# An antibody against a DNA-binding protein, side chain by side chain

Our target is a DNA-binding protein, or possibly a single domain of one. The site is mostly a helix near the end of its chain and the tail that follows, with some help from other helices nearby. The binder is an antibody Fv, a pair of heavy-chain and light-chain variable domains.

The target sequence: MAETPDVRPVGDLPNEIGKTAARELSVHGITSLEQVARHSRKELLAIHGVGPKAVTILGEALAAQGLDYTGP

The starting antibody: VH: QVQLQQPGAELVRPGASVKLSCKASGYDFEGYIMNWFKQRPDQGLEWIGRINPENGDTHYNQKFKDKAILTVDRSSSTAYMQLSSLTSEDSAVYYCTRSEEYEGILSIIVYWGQGTSVTVSS VL: DVVMTQTPLSLPVSLGDQASISCRSSQTVEDDDGTNHLHWYLQKPGQSPKLLIYKVSKRASGVPDRFSGSGSGTDFTLKISRVEAEDLGVYFCSQTLHDPVTFGGGTKLEIK

The two are predicted to dock like this:
């Protein structure tokens, strides 16, 4: 168990969000940009360990792929 | 779909002012930064400044602080840029763009308006 | 201001040629985490700029794999392995790490 703390398929999520944000997103079932796009910025910011820097980096990756957060 | 709608052209006289509009749709207007860029023929793009629609806070490129005033109307999801004391140097295409920001660092800019061509002529 | 210098200013090519565009910054565009905030745009006549490559080497959606970016710090390159007609236009590099955001002067890719 302890030797796989970095499991993850964080899918196509950018590495720049960091391991903590990636892990917390994975716990909430979010491992791909398509899954990120099913949520609003506010919903992701409410996840412990997912901060403004991570949400901005995800937003860049979404926009670059023609996706966006839900909103408003 | 994220859309930023700008009028196509404005014809203005030297010494006058013009107020350019950028109507946003398809996203949470107050959640993102609005930027403005100037592009003249044979010259690259110049960043004019940005405004946070949530609270109206602005940050200008020092070069443009006496030329441009950025405002928003949150009820209509519209950003404005007023250019004053127009000269031929102000003839350009002006773009509004959406970005995000983290502690002063702007995100990449993917969404651009179609641009407003401002012509300053006597 | 960080000055972004592109070369060449004009790049005439034949279809199918390889094209290479240089962008140099007057200061490093690498942040403390090792990310280089250097991006490439293509602007076709009458259109707004369109993102091609961001953070040096990441392609935006719909951008063909014949486009590639490389470099770090202050020296960056965009390559097009086999130029096609839809690639014609003006290419800009941009940095977004330093205030104000700045762009290169552009490289016009044109058929000769």
């Amino acid at each position: 168990m302890a030797e796989t703390p970095d499991v993850r398929p964080v899918g196509d999520l950018p590495n720049e969000i960091g391991k903590t944000a990636a892990r917390e997103l994975s716990v909430h079932g979010i491992t791909s940009l398509e899954q990120v796009a099913r949520h609003s910025r506010k919903e992701l910011l409410a996840i412990h360990g997912v901060g403004p820097k991570a949400v901005t980096i995800l937003g860049e990756a979404l926009a670059a792929q023609g996706l966006d957060y839900t909103g408003p | 779909q994220v859309q930023l709608q700008q009028p196509g052209a404005e014809l203005v006289r030297p010494g006058a002012s013009v107020k350019l509009s950028c109507k946003a749709s398809g996203y949470d207007f107050e959640g993102y930064i609005m930027n403005w860029f100037k592009q003249r023929p044979d010259q690259g793009l110049e960043w004019i400044g940005r405004i946070n629609p949530e609270n109206g806070d602005t940050h200008y490129n020092q070069k443009f602080k006496d030329k441009a005033i950025l405002t928003v109307d949150r009820s209509s999801s519209t950003a404005y840029m007023q250019l004053s004391s127009l000269t031929s140097e102000d003839s350009a295409v002006y773009y509004c763009t959406r970005s995000e920001e983290y502690e002063g660092i702007l995100s990449i800019i993917v969404y651009w308006g179609q641009g407003t061509s401002v012509t300053v002529s006597s | 201001d960080v000055v972004m210098t592109q070369t060449p200013l004009s790049l005439p090519v034949s279809l199918g040629d390889q094209a290479s565009i240089s962008c140099r910054s007057s200061q490093t565009v690498e942040d403390d985490d090792g990310t280089n905030h250097l991006h490439w745009y293509l602007q076709k006549p009458g259109q707004s700029p369109k993102l091609l490559i961001y953070k040096v080497s990441k392609r935006a959606s719909g951008v063909p794999d014949r486009f590639s970016g490389s470099g770090s710090g202050t020296d960056f390159t965009l390559k097009i392995s086999r130029v096609e007609a839809e690639d014609l236009g003006v290419y800009f590099c941009s940095q977004t790490l330093h205030d104000p955001v700045t762009f290169g002067g552009g490289t016009k890719l044109e058929i000769k």

Residues are numbered sequentially along each chain. Every structure here is computed, and whether a mutation helps or hurts binding is a prediction that no experiment has checked.

The target's main helix runs from P52 to Q65, and its tail carries D68 and P72. The heavy-chain CDR-H3 loop lies along that helix and forms salt bridges with target R41 and D68. The light chain adds salt bridges with target E16, K53 and E60. We compare each variant with the incumbent, the best design so far, which at first is the starting antibody.

## The tail and the end of the helix

We begin with heavy-chain Y27E, a large predicted loss. This CDR-H1 tyrosine only grazes target D68, and with glutamate the model cannot place the antibody reliably. The mutation may bring like charges together, or it may remove a ring that supports the loop. So faint a contact cannot settle which.

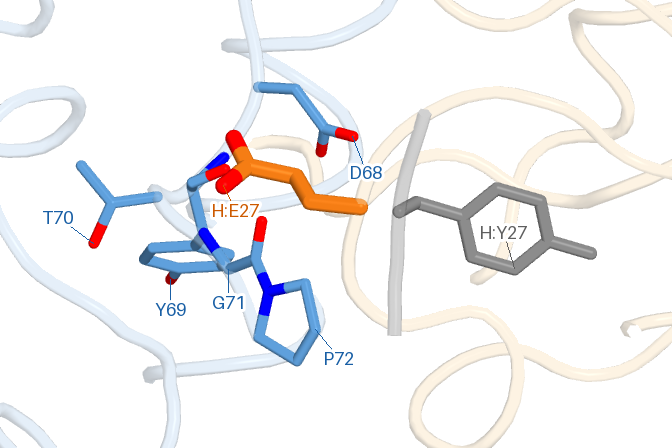
Heavy-chain Y27E overlaid on the incumbent's pose beside target D68 to P72, with the old side chain gray, the new one orange and target residues blue. Each close-up shows one of several predicted models, with close polar atoms joined by dashes; only those that persist from model to model count as bonds in the text.

Light-chain S61T leaves predicted binding about the same. The CDR-L2 serine rests against target Q65 and makes a backbone-to-backbone hydrogen bond with A64. Threonine keeps both and leans on A64 as well, to no clear benefit, so we keep serine.

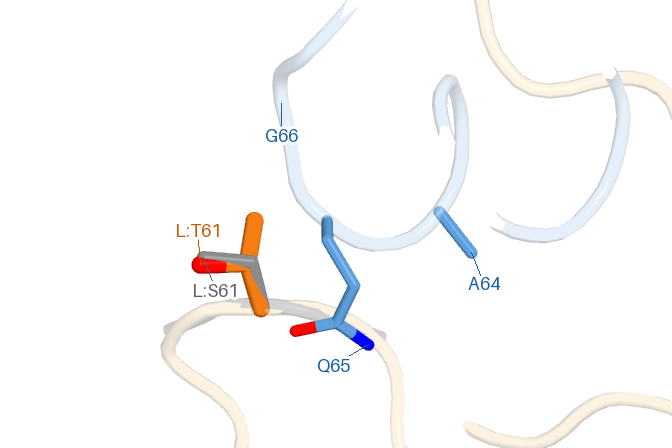
Light-chain S61T with target A64, Q65 and G66.

With heavy-chain R98S, the antibody is much less likely to bind, by the model. The arginine, at the base of CDR-H3, forms a salt bridge with target D68. Serine has neither its charge nor its reach, and no dependable complex emerges, which suggests that this bridge anchors the interface.

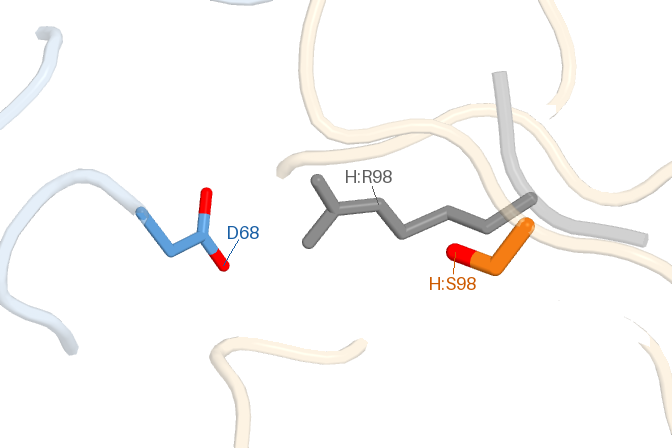
Heavy-chain R98S overlaid on the incumbent's pose near target D68.

## Around target K53 and R41

Heavy-chain Y102F makes no real difference to the prediction. Both rings lie against target P52, K53 and T56, so the hydroxyl appears dispensable. Heavy-chain I108 also picks up a contact with target A64, but that brings no advantage, and tyrosine stays.

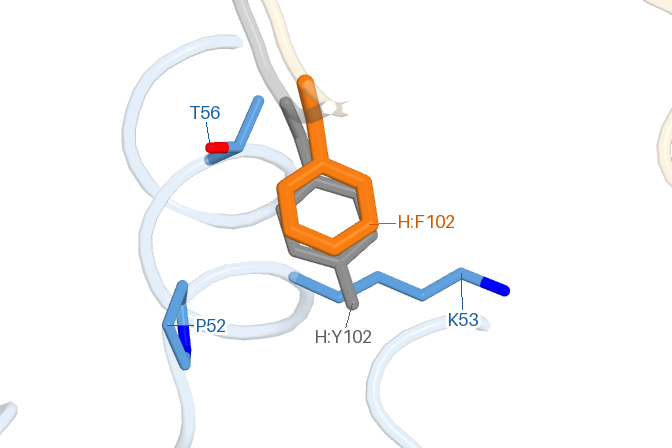
Heavy-chain Y102F with target P52, K53 and T56, the incumbent overlaid on the variant's pose.

For heavy-chain Y32D we get a large predicted loss. The CDR-H1 tyrosine sits against target R41, and with aspartate the docking becomes uncertain. An acid might seem a natural partner for arginine, but this one is short, and target D68 is also close. It may meet repulsion there without reaching the positive charge.

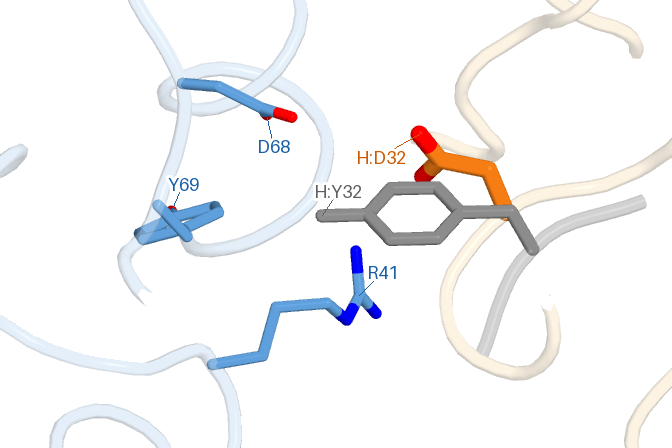
Heavy-chain Y32D overlaid on the incumbent's pose near target R41, D68 and Y69.

Light-chain D33E is about as likely to bind as the incumbent, by the model. In CDR-L1, either acid forms a salt bridge with target K53, perhaps because a flexible lysine can adjust to the extra length. We stay with aspartate.

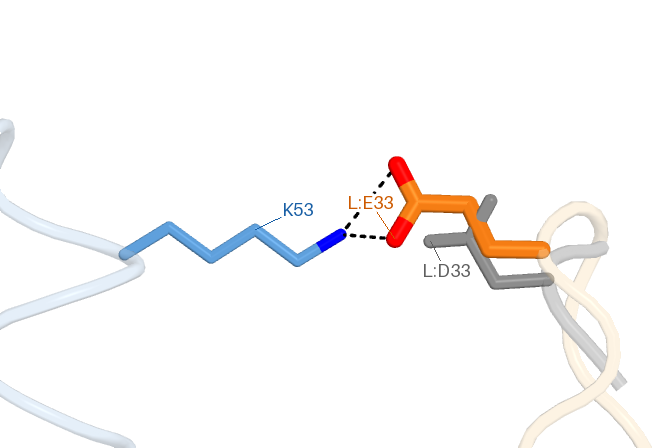
Light-chain D33E with target K53.

## The later turns of the helix, and target D68

Light-chain S61Y gives neither a predicted gain nor a loss. Although much bigger than serine, tyrosine keeps the contact with target Q65 and the hydrogen bond to A64. That bond belongs to the backbone, which probably explains why serine, threonine and tyrosine all serve. The incumbent stands.

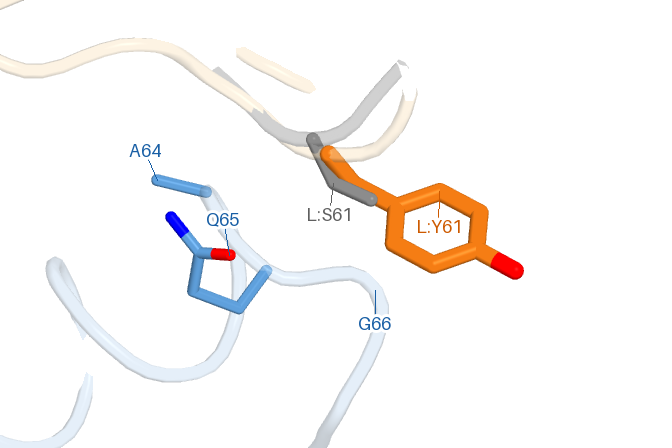
Light-chain S61Y with target A64, Q65 and G66.

Heavy-chain I108K makes binding far less likely, by the model. This CDR-H3 isoleucine nestles against target E60 and hydrogen-bonds to it through the backbone. Lysine offers the opposite charge to that glutamate, yet the model finds no convincing arrangement. A long, charged side chain may fit poorly in this close space, and E60 already has a partner in light-chain K55.

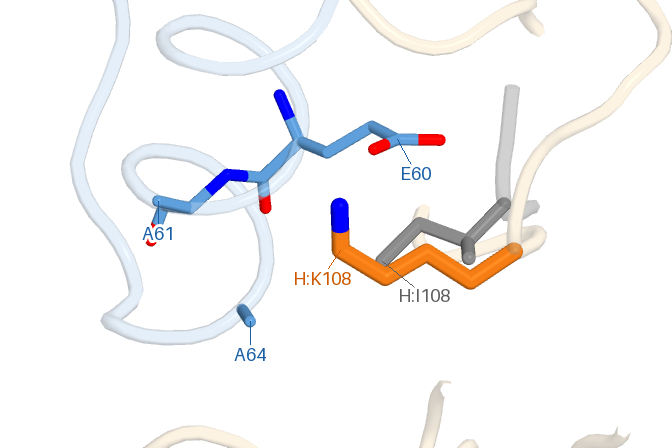
Heavy-chain I108K overlaid on the incumbent's pose near target E60, A61 and A64.

Heavy-chain R98E brings a large predicted loss. The arginine that paired with target D68 becomes an acid, and the complex is again poorly defined. Repulsion could contribute, but neutral serine also fares badly here, so losing the arginine may be explanation enough.

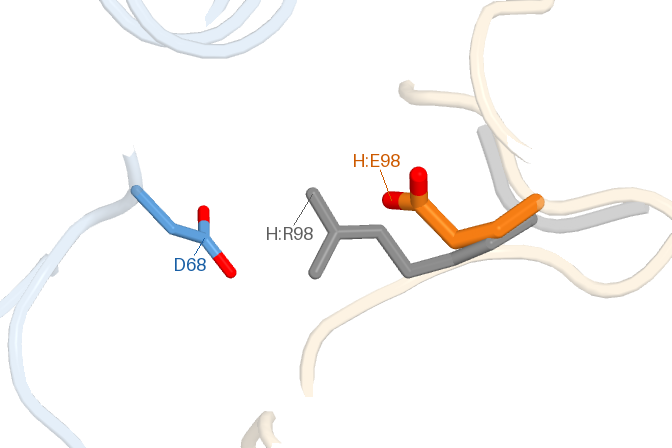
Heavy-chain R98E overlaid on the incumbent's pose near target D68.

Light-chain A60I gives a predicted gain. The CDR-L2 alanine only brushes target A64 and Q65, whereas isoleucine settles firmly against A64. The likely reason is that the larger nonpolar side chain closes a gap and covers that alanine's methyl group. This variant becomes the incumbent, and we carry the mutation forward.

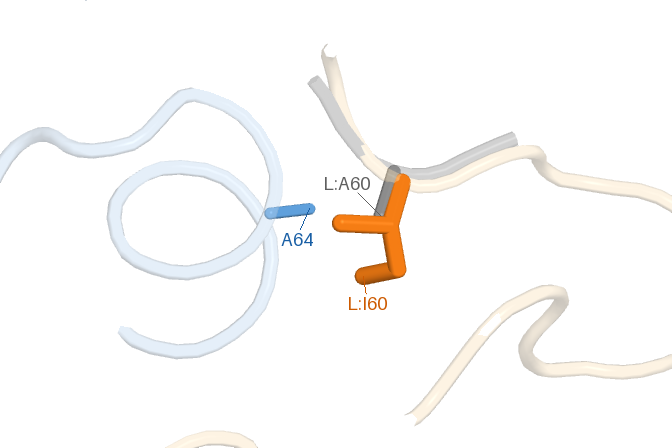
Light-chain A60I with target A64.

## The heavy chain at target R41

With heavy-chain E100D, the predicted loss is large. This CDR-H3 glutamate forms a salt bridge with target R41 and lies against T56. Aspartate keeps the charge but is one methylene shorter, and the model no longer settles on a binding mode. Reach seems to matter here, unlike at light-chain position 33, where either acid serves.

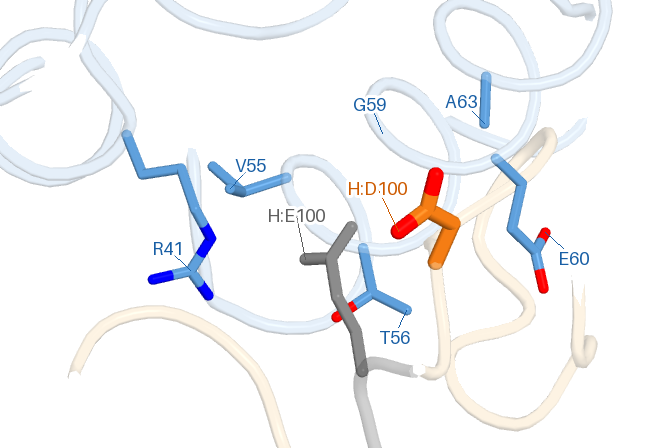
Heavy-chain E100D overlaid on the incumbent's pose near target R41, T56 and neighboring helix residues.

Heavy-chain Y32M comes out level in predicted binding. In the current incumbent, the tyrosine lies against target R41 and also hydrogen-bonds to D68. Methionine gives up that bond and only skims R41, so neither interaction looks essential. The earlier trouble with aspartate therefore probably comes from its charge or small size. We keep tyrosine.

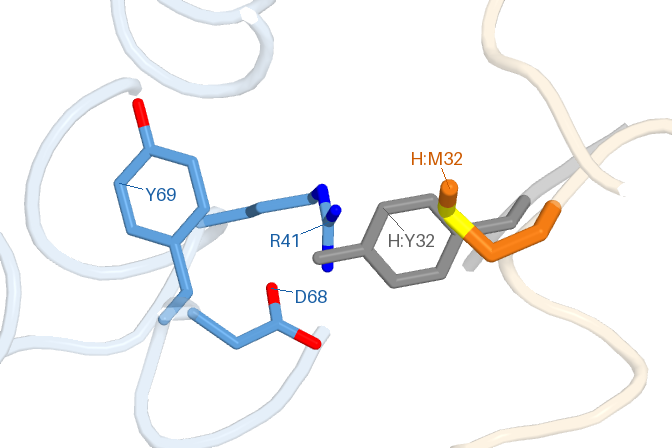
Heavy-chain Y32M with target R41, D68 and Y69.

## The helix face from target E60 to A64

Heavy-chain I108V is more likely to bind, by the model. Like isoleucine, valine rests against target E60 and keeps the backbone hydrogen bond. What is new lies elsewhere: light-chain Y54 now meets E60 too. Trimming one carbon may let the helix sit more snugly against both antibody chains, which would also fit the poor showing of the longer lysine. The incumbent now carries heavy-chain I108V + light-chain A60I.

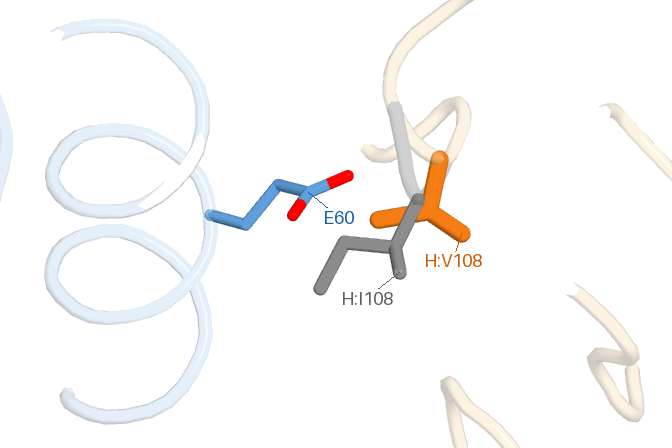
Heavy-chain I108V with target E60.

Light-chain Y54M leaves the prediction essentially unchanged. At this framework position, methionine covers target E60 and A64 as tyrosine does, so an aromatic ring seems optional. Heavy-chain Y111 loses its contact with target A63 at no evident cost. The mutation is not kept.

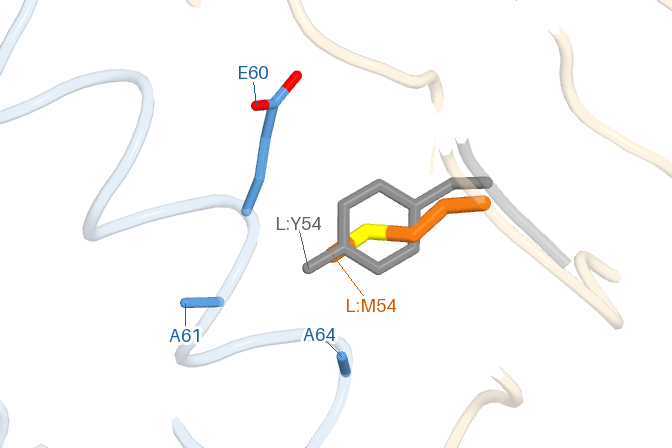
Light-chain Y54M with target E60, A61 and A64.

Heavy-chain Y111D is a large predicted loss. The CDR-H3 tyrosine rests on target A63, and with aspartate the antibody has no well-defined placement. Since the previous variant tolerates losing that contact, the cause probably goes further. The acid may be unwelcome near target L67 and D68, or the ring may help hold the loop in shape.

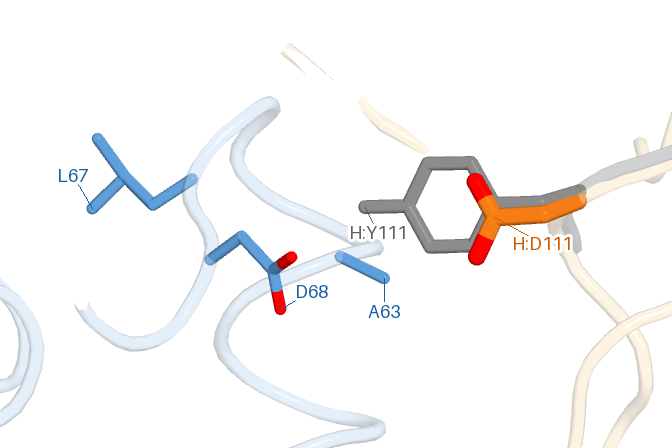
Heavy-chain Y111D overlaid on the incumbent's pose near target A63, L67 and D68.

## What this target wants

The best design overall is heavy-chain I108V + light-chain A60I. It shows a large predicted gain over the starting antibody, and the model is confident about its interface.

Its sequence: VH: QVQLQQPGAELVRPGASVKLSCKASGYDFEGYIMNWFKQRPDQGLEWIGRINPENGDTHYNQKFKDKAILTVDRSSSTAYMQLSSLTSEDSAVYYCTRSEEYEGILSVIVYWGQGTSVTVSS VL: DVVMTQTPLSLPVSLGDQASISCRSSQTVEDDDGTNHLHWYLQKPGQSPKLLIYKVSKRISGVPDRFSGSGSGTDFTLKISRVEAEDLGVYFCSQTLHDPVTFGGGTKLEIK

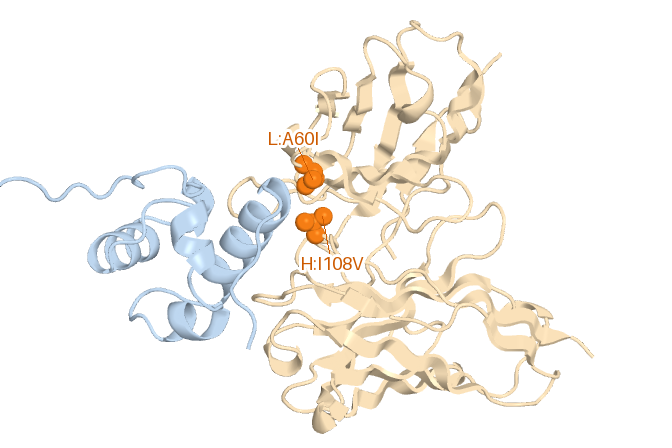
The whole final complex, target pale blue and antibody pale orange, with the side chains of heavy-chain I108V + light-chain A60I as orange spheres.

The predictions favor keeping heavy-chain R98 against target D68 and heavy-chain E100, at its full length, against target R41. They accept either acid at light-chain 33, opposite target K53. Light-chain K55 and K58 pair with target E60 and E16 in the final model, though no variant tests them.

Along the helix, they favor nonpolar side chains of well-matched size: a compact valine at heavy-chain 108 against target E60, and a fuller isoleucine at light-chain 60 against target A64. Tyrosine or phenylalanine suits heavy-chain 102, and tyrosine or methionine suits heavy-chain 32 and light-chain 54. Light-chain 61, which hydrogen-bonds through its backbone, accepts small and large side chains alike.

The predictions argue against replacing the heavy-chain tyrosines at 27, 32 and 111 with acids, all of them near target D68, and against lysine at heavy-chain 108, even with a glutamate next door. What they favor on this target is to preserve the existing charge pairs and refine the nonpolar fit around E60 and A64.